The nanobody in these designs covered a patch of helices and connecting loops on a bacterial HTH cro/C1-type domain-containing protein, a surface where greasy side chains mix with glutamates. Every structure and binding outcome described here was predicted by computer, and none was measured.

Target sequence: MQAKDKKQEFIQAFGRVIKKLREESKRSARSISYEINLSKTTLLLAETGKLDPQITTFCKISEAFYIPPDKLLKMVYEELPKDWTIVD

Starting nanobody: QVQLQESGGGLVQAGGSLRLSCAASGRTDSIHVMGWFRQAPGKEREFVATIVDIADSTYYTDSVKGRFTISRDNAKNTVYLQMNSLKPDDTAVYYCAALGKPGWRFGRESFYSYWGQGTQVTVSS

The predicted pose of the binder on its target:
Amino acid sequence: MQAKDKKQEFIQAFGRVIKKLREESKRSARSISYEINLSKTTLLLAETGKLDPQITTFCKISEAFYIPPDKLLKMVYEELPKDWTIVD
Amino acid sequence: QVQLQESGGGLVQAGGSLRLSCAASGRTDSIHVMGWFRQAPGKEREFVATIVDIADSTYYTDSVKGRFTISRDNAKNTVYLQMNSLKPDDTAVYYCAALGKPGWRFGRESFYSYWGQGTQVTVSS
């Protein structure tokens, strides 16, 4: 297993979770990003696994979907293999 | 502007059940979080339950877990609170509430933008 891939796996899992949440909400990226004072580009990069969000960005996104930040993090780990770890 | 109207309160014996309804009207397209608070005589209003329309998430205060169930009918803009195994301590005015902006602190009444007028629930022993 390549150590460099752990970060990418995590941010891709995060992106899948938040993209699914936005699609279920039927809200546009523009609408959501405006409500939480985040650029549309930042939100779309996160959704496509191309951004490692700052913890504050993570929290803003959590609030946009009415999800406690600890639950959002749990949802990200549910997208990863059962025994997955960020640390090799 | 959003208006909330509760119904279904009443008098019930301990161990019984009651179902509360909260109908939302007005500009409801921005309302994604609705919930229930209650206020017993002489006490502060306390959180009971909340439902979020995204991911079908529900949250409960510990004292009602397993006994109360919150649900939502999005077609009717209506939220329900099914209250089973009622206890005298559940006696209170029950208020419907809705969140009008991003957030997740469902137990803090100050974060809710819209409130109903309340419906009385009385549980006799």

Residues are numbered sequentially along each chain, without an antibody numbering scheme. All three of the nanobody's binding loops (CDRs) initially met the target's Tyr66. Mutations were always in the nanobody, and each mutant was built from and compared with the reference, the best design up to that point.

## Mutant 1: positions 54 and 55

CDR2 received leucine in place of both Ile54 and Ala55. Ile54 had rested against the target's Ser25, Phe65 and Tyr66, while Ala55 grazed Leu21 and Glu24. The pair was predicted to stabilize the complex and became the reference. Leu54 traded Tyr66 for the target's Leu21 and Glu24, and Leu55 just reached Met75. Leucine's reach probably suited this largely hydrophobic patch.

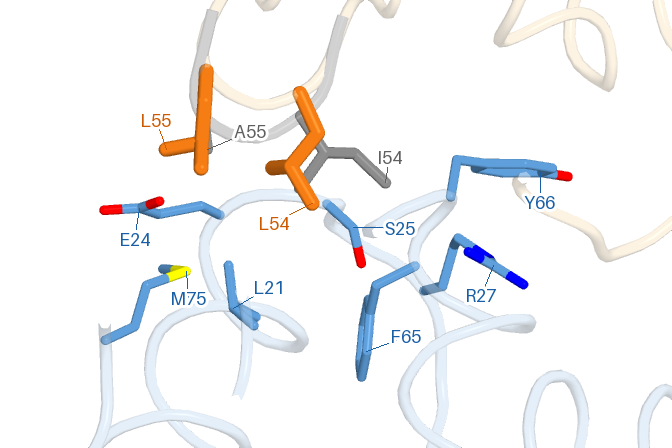
Leucines in place of Ile54 and Ala55 near the target's Leu21, Phe65 and Met75, with old side chains gray, new ones orange and target residues blue. These views use one predicted model apiece and draw its polar contacts as dashes; some don't hold up in repeat predictions, and the text doesn't count them.

## Mutant 2: positions 59, 102 and 106

This mutant carried glutamate in place of Tyr59, isoleucine in place of Pro102 and leucine in place of Phe106. Tyr59 had touched the target's Pro68; Pro102 its Glu35, Ile36 and Glu63; and Phe106 its Tyr66. The result was a large predicted loss. Glu59 made no lasting contact, Ile102 left Ile36, and the backbone hydrogen bond between the nanobody's Gly103 and the target's Glu63 disappeared. Removing the rigid proline may have unsettled CDR3.

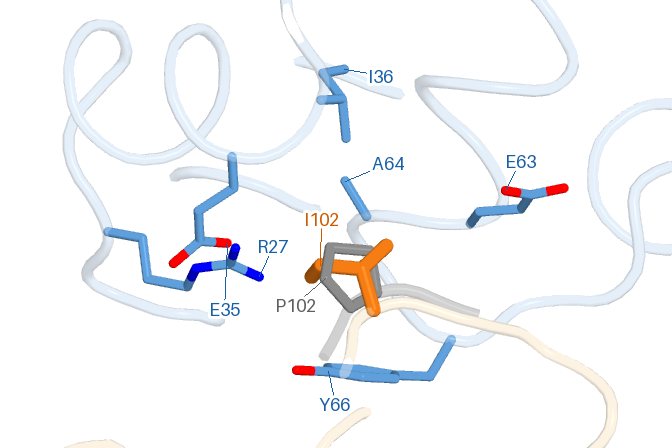
Isoleucine in place of Pro102, near the target's Glu35, Ile36 and Glu63.

## Mutant 3: positions 33, 54, 102 and 106

The mutations were phenylalanine in place of Val33, valine in place of both Leu54 and Pro102, and tyrosine in place of Phe106. Val33 and Phe106 had flanked the target's Tyr66, Leu54 its Phe65, and Pro102 its Ile36. Together they were predicted to be severely damaging. The nanobody could not be placed reliably, leaving the cause unclear.

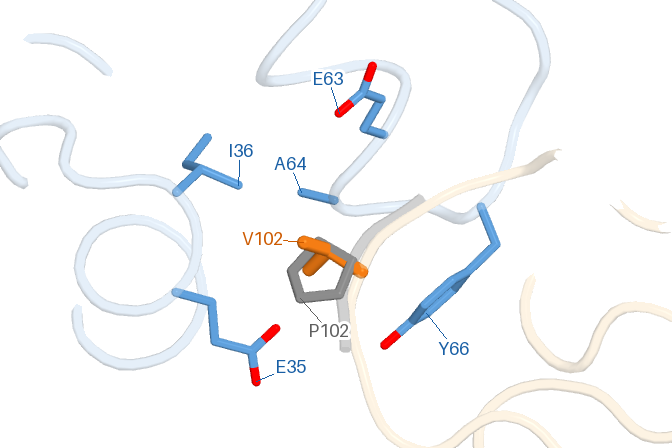
Valine in place of Pro102, near the target's Glu35, Ile36 and Glu63.

## Mutant 4: positions 32 and 99

Glutamine in place of His32 and isoleucine in place of Leu99 altered two neighbours of the target's Tyr66. They were predicted to be tolerated, without gain, so the reference stayed. Both still touched Tyr66, although the nanobody's Val52 no longer did. Similar-sized side chains apparently served about as well.

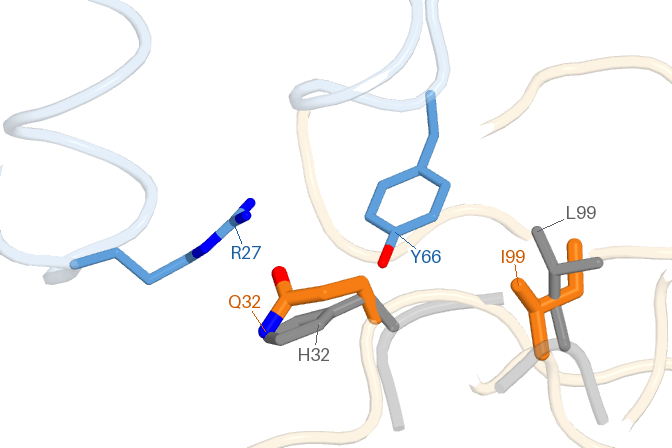
Glutamine in place of His32 and isoleucine in place of Leu99, with the target's Arg27 and Tyr66.

## Mutant 5: positions 54 and 102

Isoleucine in place of Leu54, which had spanned the target's Leu21, Glu24, Ser25 and Phe65, came with leucine in place of Pro102, beside its Ile36. The pair was predicted to destabilize the complex. Ile54 lost Leu21 and Glu24, while Leu102 exchanged Ile36 and Glu63 for Ala64 and Tyr66. Either poorer fit could have been responsible.

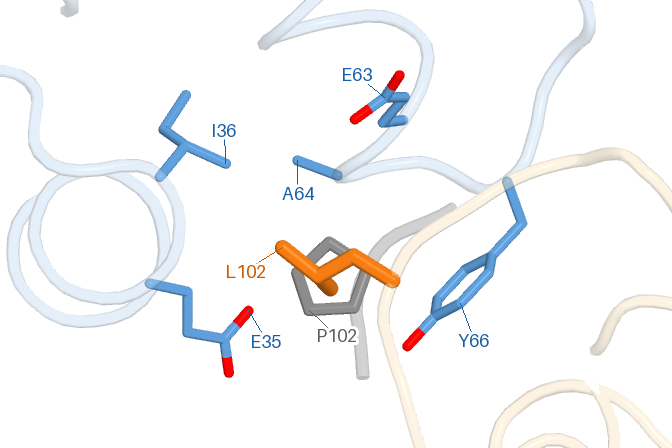
Leucine in place of Pro102, near the target's Glu35, Ala64 and Tyr66.

## Mutant 6: positions 32, 33, 102 and 106

Around the target's Tyr66 went phenylalanine in place of His32, glutamate in place of Val33 and leucine in place of Phe106, with isoleucine in place of Pro102 by its Ile36. A steep loss was predicted, and no dependable binding arrangement emerged. A charge against the tyrosine ring was one possible cost.

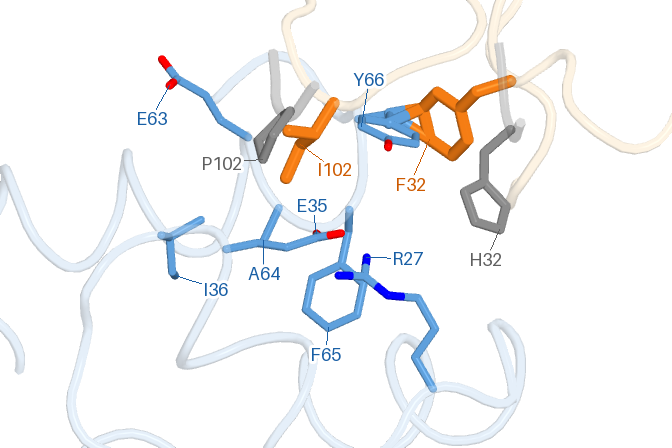
Isoleucine in place of Pro102 and phenylalanine in place of His32, with the target's Arg27, Ile36 and Tyr66.

## Mutant 7: positions 99, 102 and 103

CDR3 took valine in place of Leu99, lysine in place of Pro102 and methionine in place of Gly103. These had met the target's Tyr66, Ile36 and Glu63, respectively. The set was predicted to destabilize the complex greatly, and its geometry was uncertain. Lysine might complement the nearby glutamates, but proline and glycine favor distinctive backbone shapes that the loop may have needed.

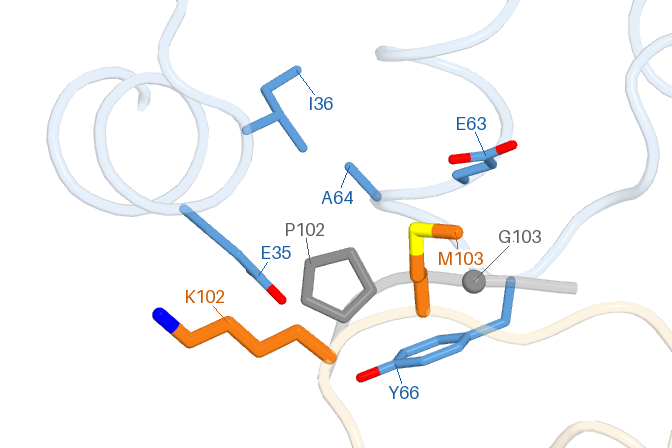
Lysine in place of Pro102 and methionine in place of Gly103, near the target's Glu35 and Glu63.

## Mutant 8: positions 33 and 55

Phenylalanine went in place of both Val33, against the target's Tyr66, and Leu55, which brushed its Leu21, Glu24 and Met75. This was predicted to be highly damaging. No trustworthy placement remained to show whether either ring crowded the interface.

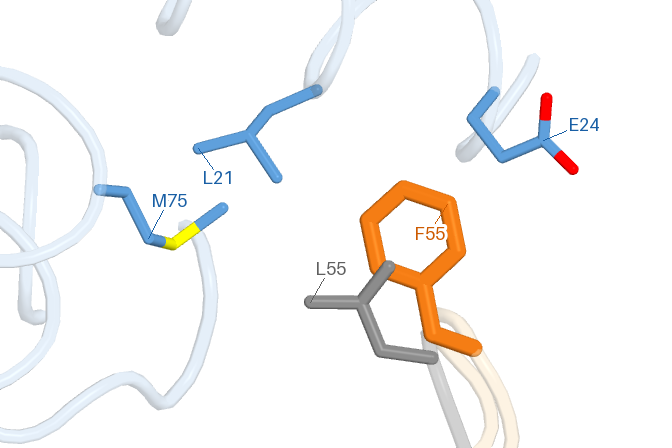
Phenylalanine in place of Leu55, near the target's Leu21, Glu24 and Met75.

## Mutant 9: positions 53, 101 and 107

This mutant had phenylalanine in place of Asp53, arginine in place of Lys101 and serine in place of Gly107. Only Lys101 had reached the target, lightly, at Tyr66. The trio was predicted to be advantageous and became the reference. Arg101 still only skimmed Tyr66 and the others stayed clear, so the contacts did not explain the gain.

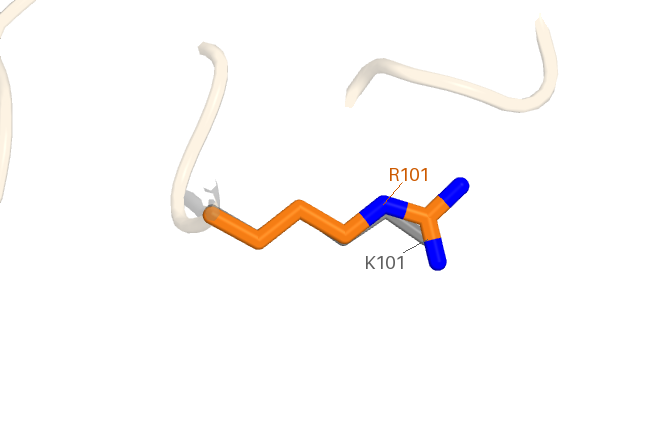
Arginine in place of Lys101, with no target residue close enough to draw.

## Mutant 10: positions 59, 102 and 103

Glutamine in place of Tyr59 joined isoleucine in place of Pro102 and serine in place of Gly103. Tyr59 had grazed the target's Pro68 and Lys71, Pro102 had touched its Ile36, and Gly103 had bonded to its Glu63. A large predicted loss followed. Those contacts all vanished, as did the hydrogen bond from the nanobody's Ser57 to the target's Lys71, suggesting that both loops had shifted.

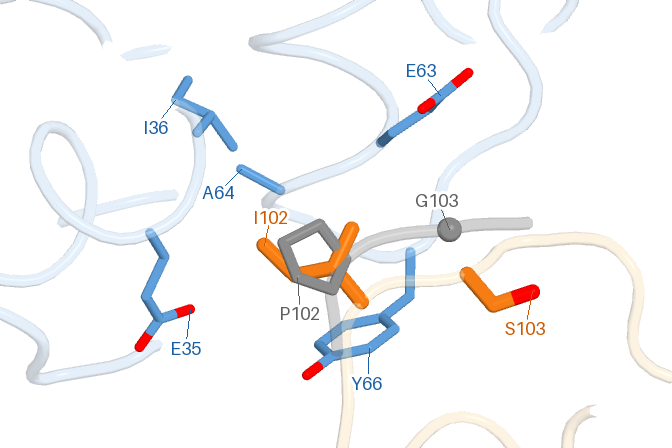
Isoleucine in place of Pro102 and serine in place of Gly103, near the target's Glu35, Glu63 and Ala64.

## Mutant 11: positions 33, 99, 104 and 111

The mutations were tyrosine in place of Val33, glycine in place of Leu99, phenylalanine in place of Trp104 and tyrosine in place of Phe111. Val33 and Leu99 had touched the target's Tyr66, Trp104 had covered its Glu63, Ile67, Pro68 and Pro69, and Phe111 had no steady partner. The combination brought a predicted gain and became the reference.

Tyr33 and Phe104 kept their predecessors' partners. Gly99 left the interface and Pro102 lost the target's Glu63, but Gly100's backbone now hydrogen-bonded to the target's Tyr66, and Leu55 settled against its Met75. Removing the leucine may have made room for the new tyrosine.

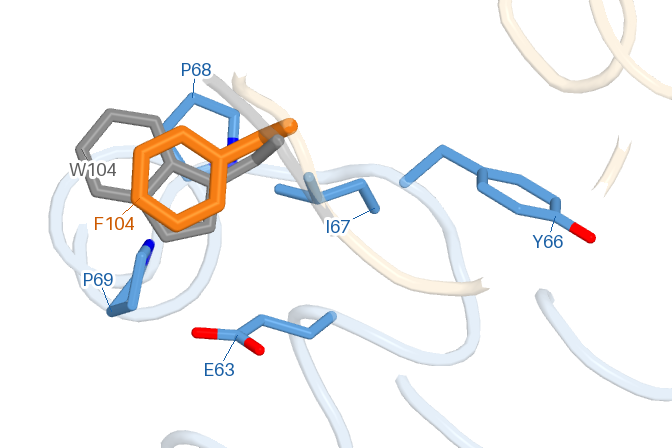
Phenylalanine in place of Trp104, with the target's Glu63, Ile67, Pro68 and Pro69.

## Mutant 12: positions 32, 54, 100 and 103

Tyrosine in place of His32 and histidine in place of Leu54 accompanied phenylalanine in place of Gly100 and arginine in place of Gly103. His32 had touched the target's Arg27 and Tyr66, Leu54 its Leu21 patch, and the glycines had bonded to its Tyr66 and Glu63. The set was predicted to be very damaging, with no credible docking. Bulky replacements for the glycines may have obstructed the backbone's approach.

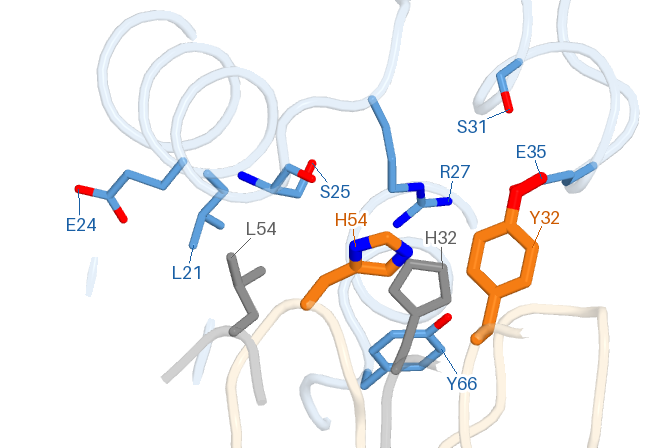
Histidine in place of Leu54 and tyrosine in place of His32, near the target's Leu21, Arg27 and Tyr66.

## Mutant 13: positions 33, 55 and 103

Here glutamate stood in place of Tyr33, methionine in place of Leu55 and serine in place of Gly103. Tyr33 had met the target's Tyr66; Leu55 its Leu21, Ile67 and Met75; and Gly103 its Glu63. The mutant was predicted to destabilize the complex sharply. Its structure was too uncertain to single out a cause.

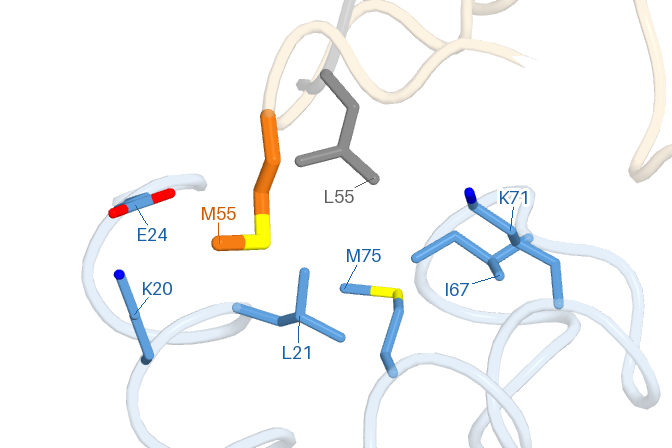
Methionine in place of Leu55, near the target's Leu21, Ile67 and Met75.

## Mutant 14: positions 54, 102, 104 and 106

Isoleucine went in place of Leu54, Pro102 and Phe106, and valine in place of Phe104. The first three had touched the target's Phe65, Ile36 and Tyr66, respectively, and Phe104 its Ile67 to Pro69. The predicted loss was large. Val104 abandoned that stretch, Ile106 lost contact, and Gly103's hydrogen bond broke, though His32 and Gly100 gained bonds to the target's Arg27. Small branched side chains probably could not replace the rings' broad faces.

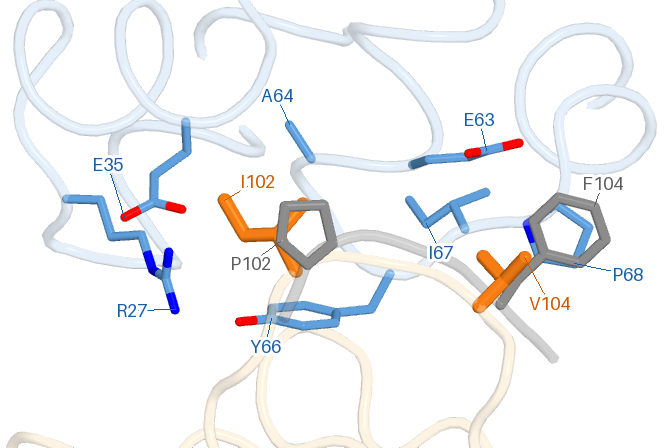
Isoleucine in place of Pro102 and valine in place of Phe104, near the target's Glu35, Glu63 and Pro68.

## Mutant 15: positions 33 and 104

Tryptophan went in place of both Tyr33, beside the target's Tyr66, and Phe104, over its Glu63 and Ile67 to Pro69. The pair was predicted to be damaging. Both rings kept those partners, but His32, Leu54 and Leu55 lost the target's Arg27, Leu21 and Met75, respectively. The extra bulk may have tilted the nanobody.

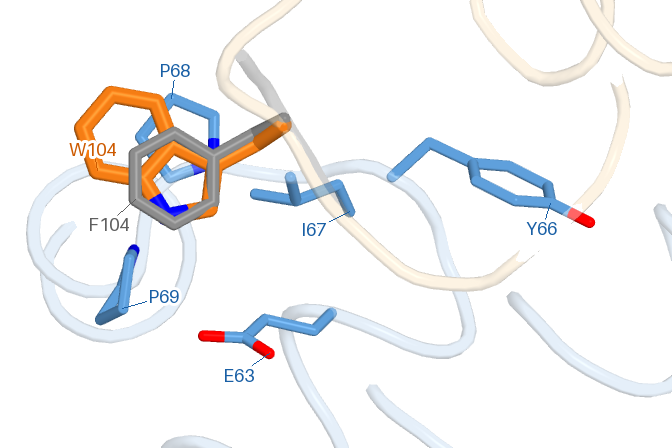
Tryptophan in place of Phe104, with the target's Glu63, Ile67, Pro68 and Pro69.

## Mutant 16: positions 56 and 113

Glycine in place of Asp56 and alanine in place of Ser113 changed residues with no steady hold on the target. They were predicted to be neutral, and the reference was kept. Both stayed clear of the target, which likely explained the small effect, though His32 and Leu54 lost its Arg27 and Leu21.

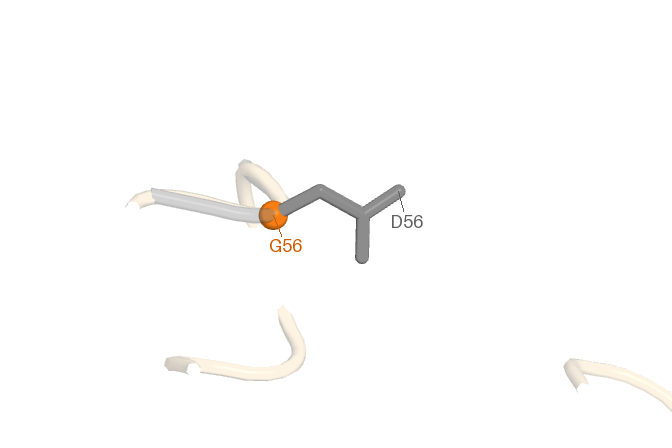
Glycine in place of Asp56, with no target residue near enough to show.

## Mutant 17: positions 54, 57, 102 and 103

Alanine in place of both Leu54 and Pro102 came with isoleucine in place of Ser57 and aspartate in place of Gly103. The first two had touched the target's Phe65 and Ile36, and the others had hydrogen-bonded to its Lys71 and Glu63. A heavy loss was predicted, with no convincing bound structure. Lost packing and an acid beside Glu63 were both plausible causes.

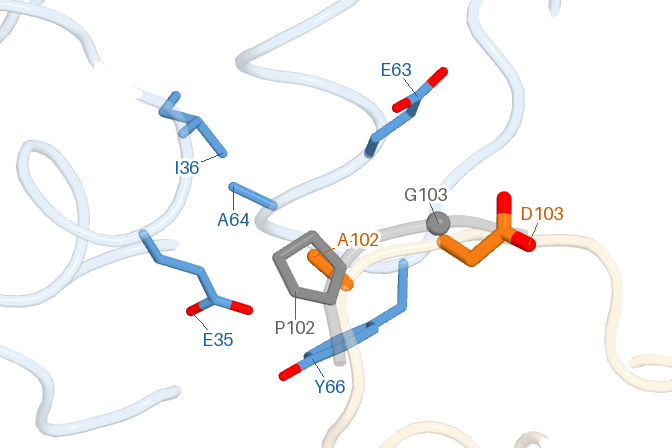
Alanine in place of Pro102 and aspartate in place of Gly103, near the target's Glu35, Ile36 and Glu63.

## What this target wants

The best design was mutant 11, which retained the mutations of mutants 1 and 9. It was predicted to be far better than the start, with a confidently modelled interface.

Final nanobody: QVQLQESGGGLVQAGGSLRLSCAASGRTDSIHYMGWFRQAPGKEREFVATIVFLLDSTYYTDSVKGRFTISRDNAKNTVYLQMNSLKPDDTAVYYCAAGGRPGFRFSRESYYSYWGQGTQVTVSS

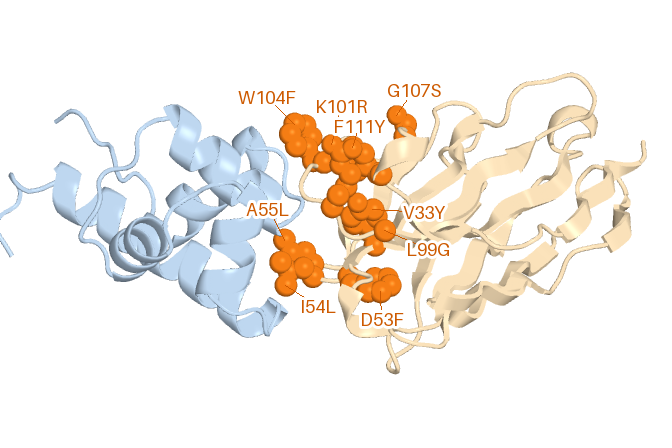
The final complex, with the target pale blue, the nanobody pale orange and side chains that differ from the start as orange spheres.

No mutation was tested alone, so the lessons remain inferences. The predictions favored surrounding the target's Tyr66 with the nanobody's His32, Tyr33, Val52 and Phe106, plus a backbone hydrogen bond from Gly100. They favored leucines at nanobody positions 54 and 55 for the target's Leu21, Phe65 and Met75, a small polar Ser57 for its Lys71, and an aromatic ring at 104 over its Ile67 to Pro69.

Above all, they favored keeping the nanobody's Pro102 against the target's Glu35 and Ile36, and Gly103 bonded to its Glu63 backbone, since every mutant that replaced either was a predicted loss. They also argued against glutamate at nanobody position 33, small aliphatic side chains at 104 and 106, and paired tryptophans at 33 and 104.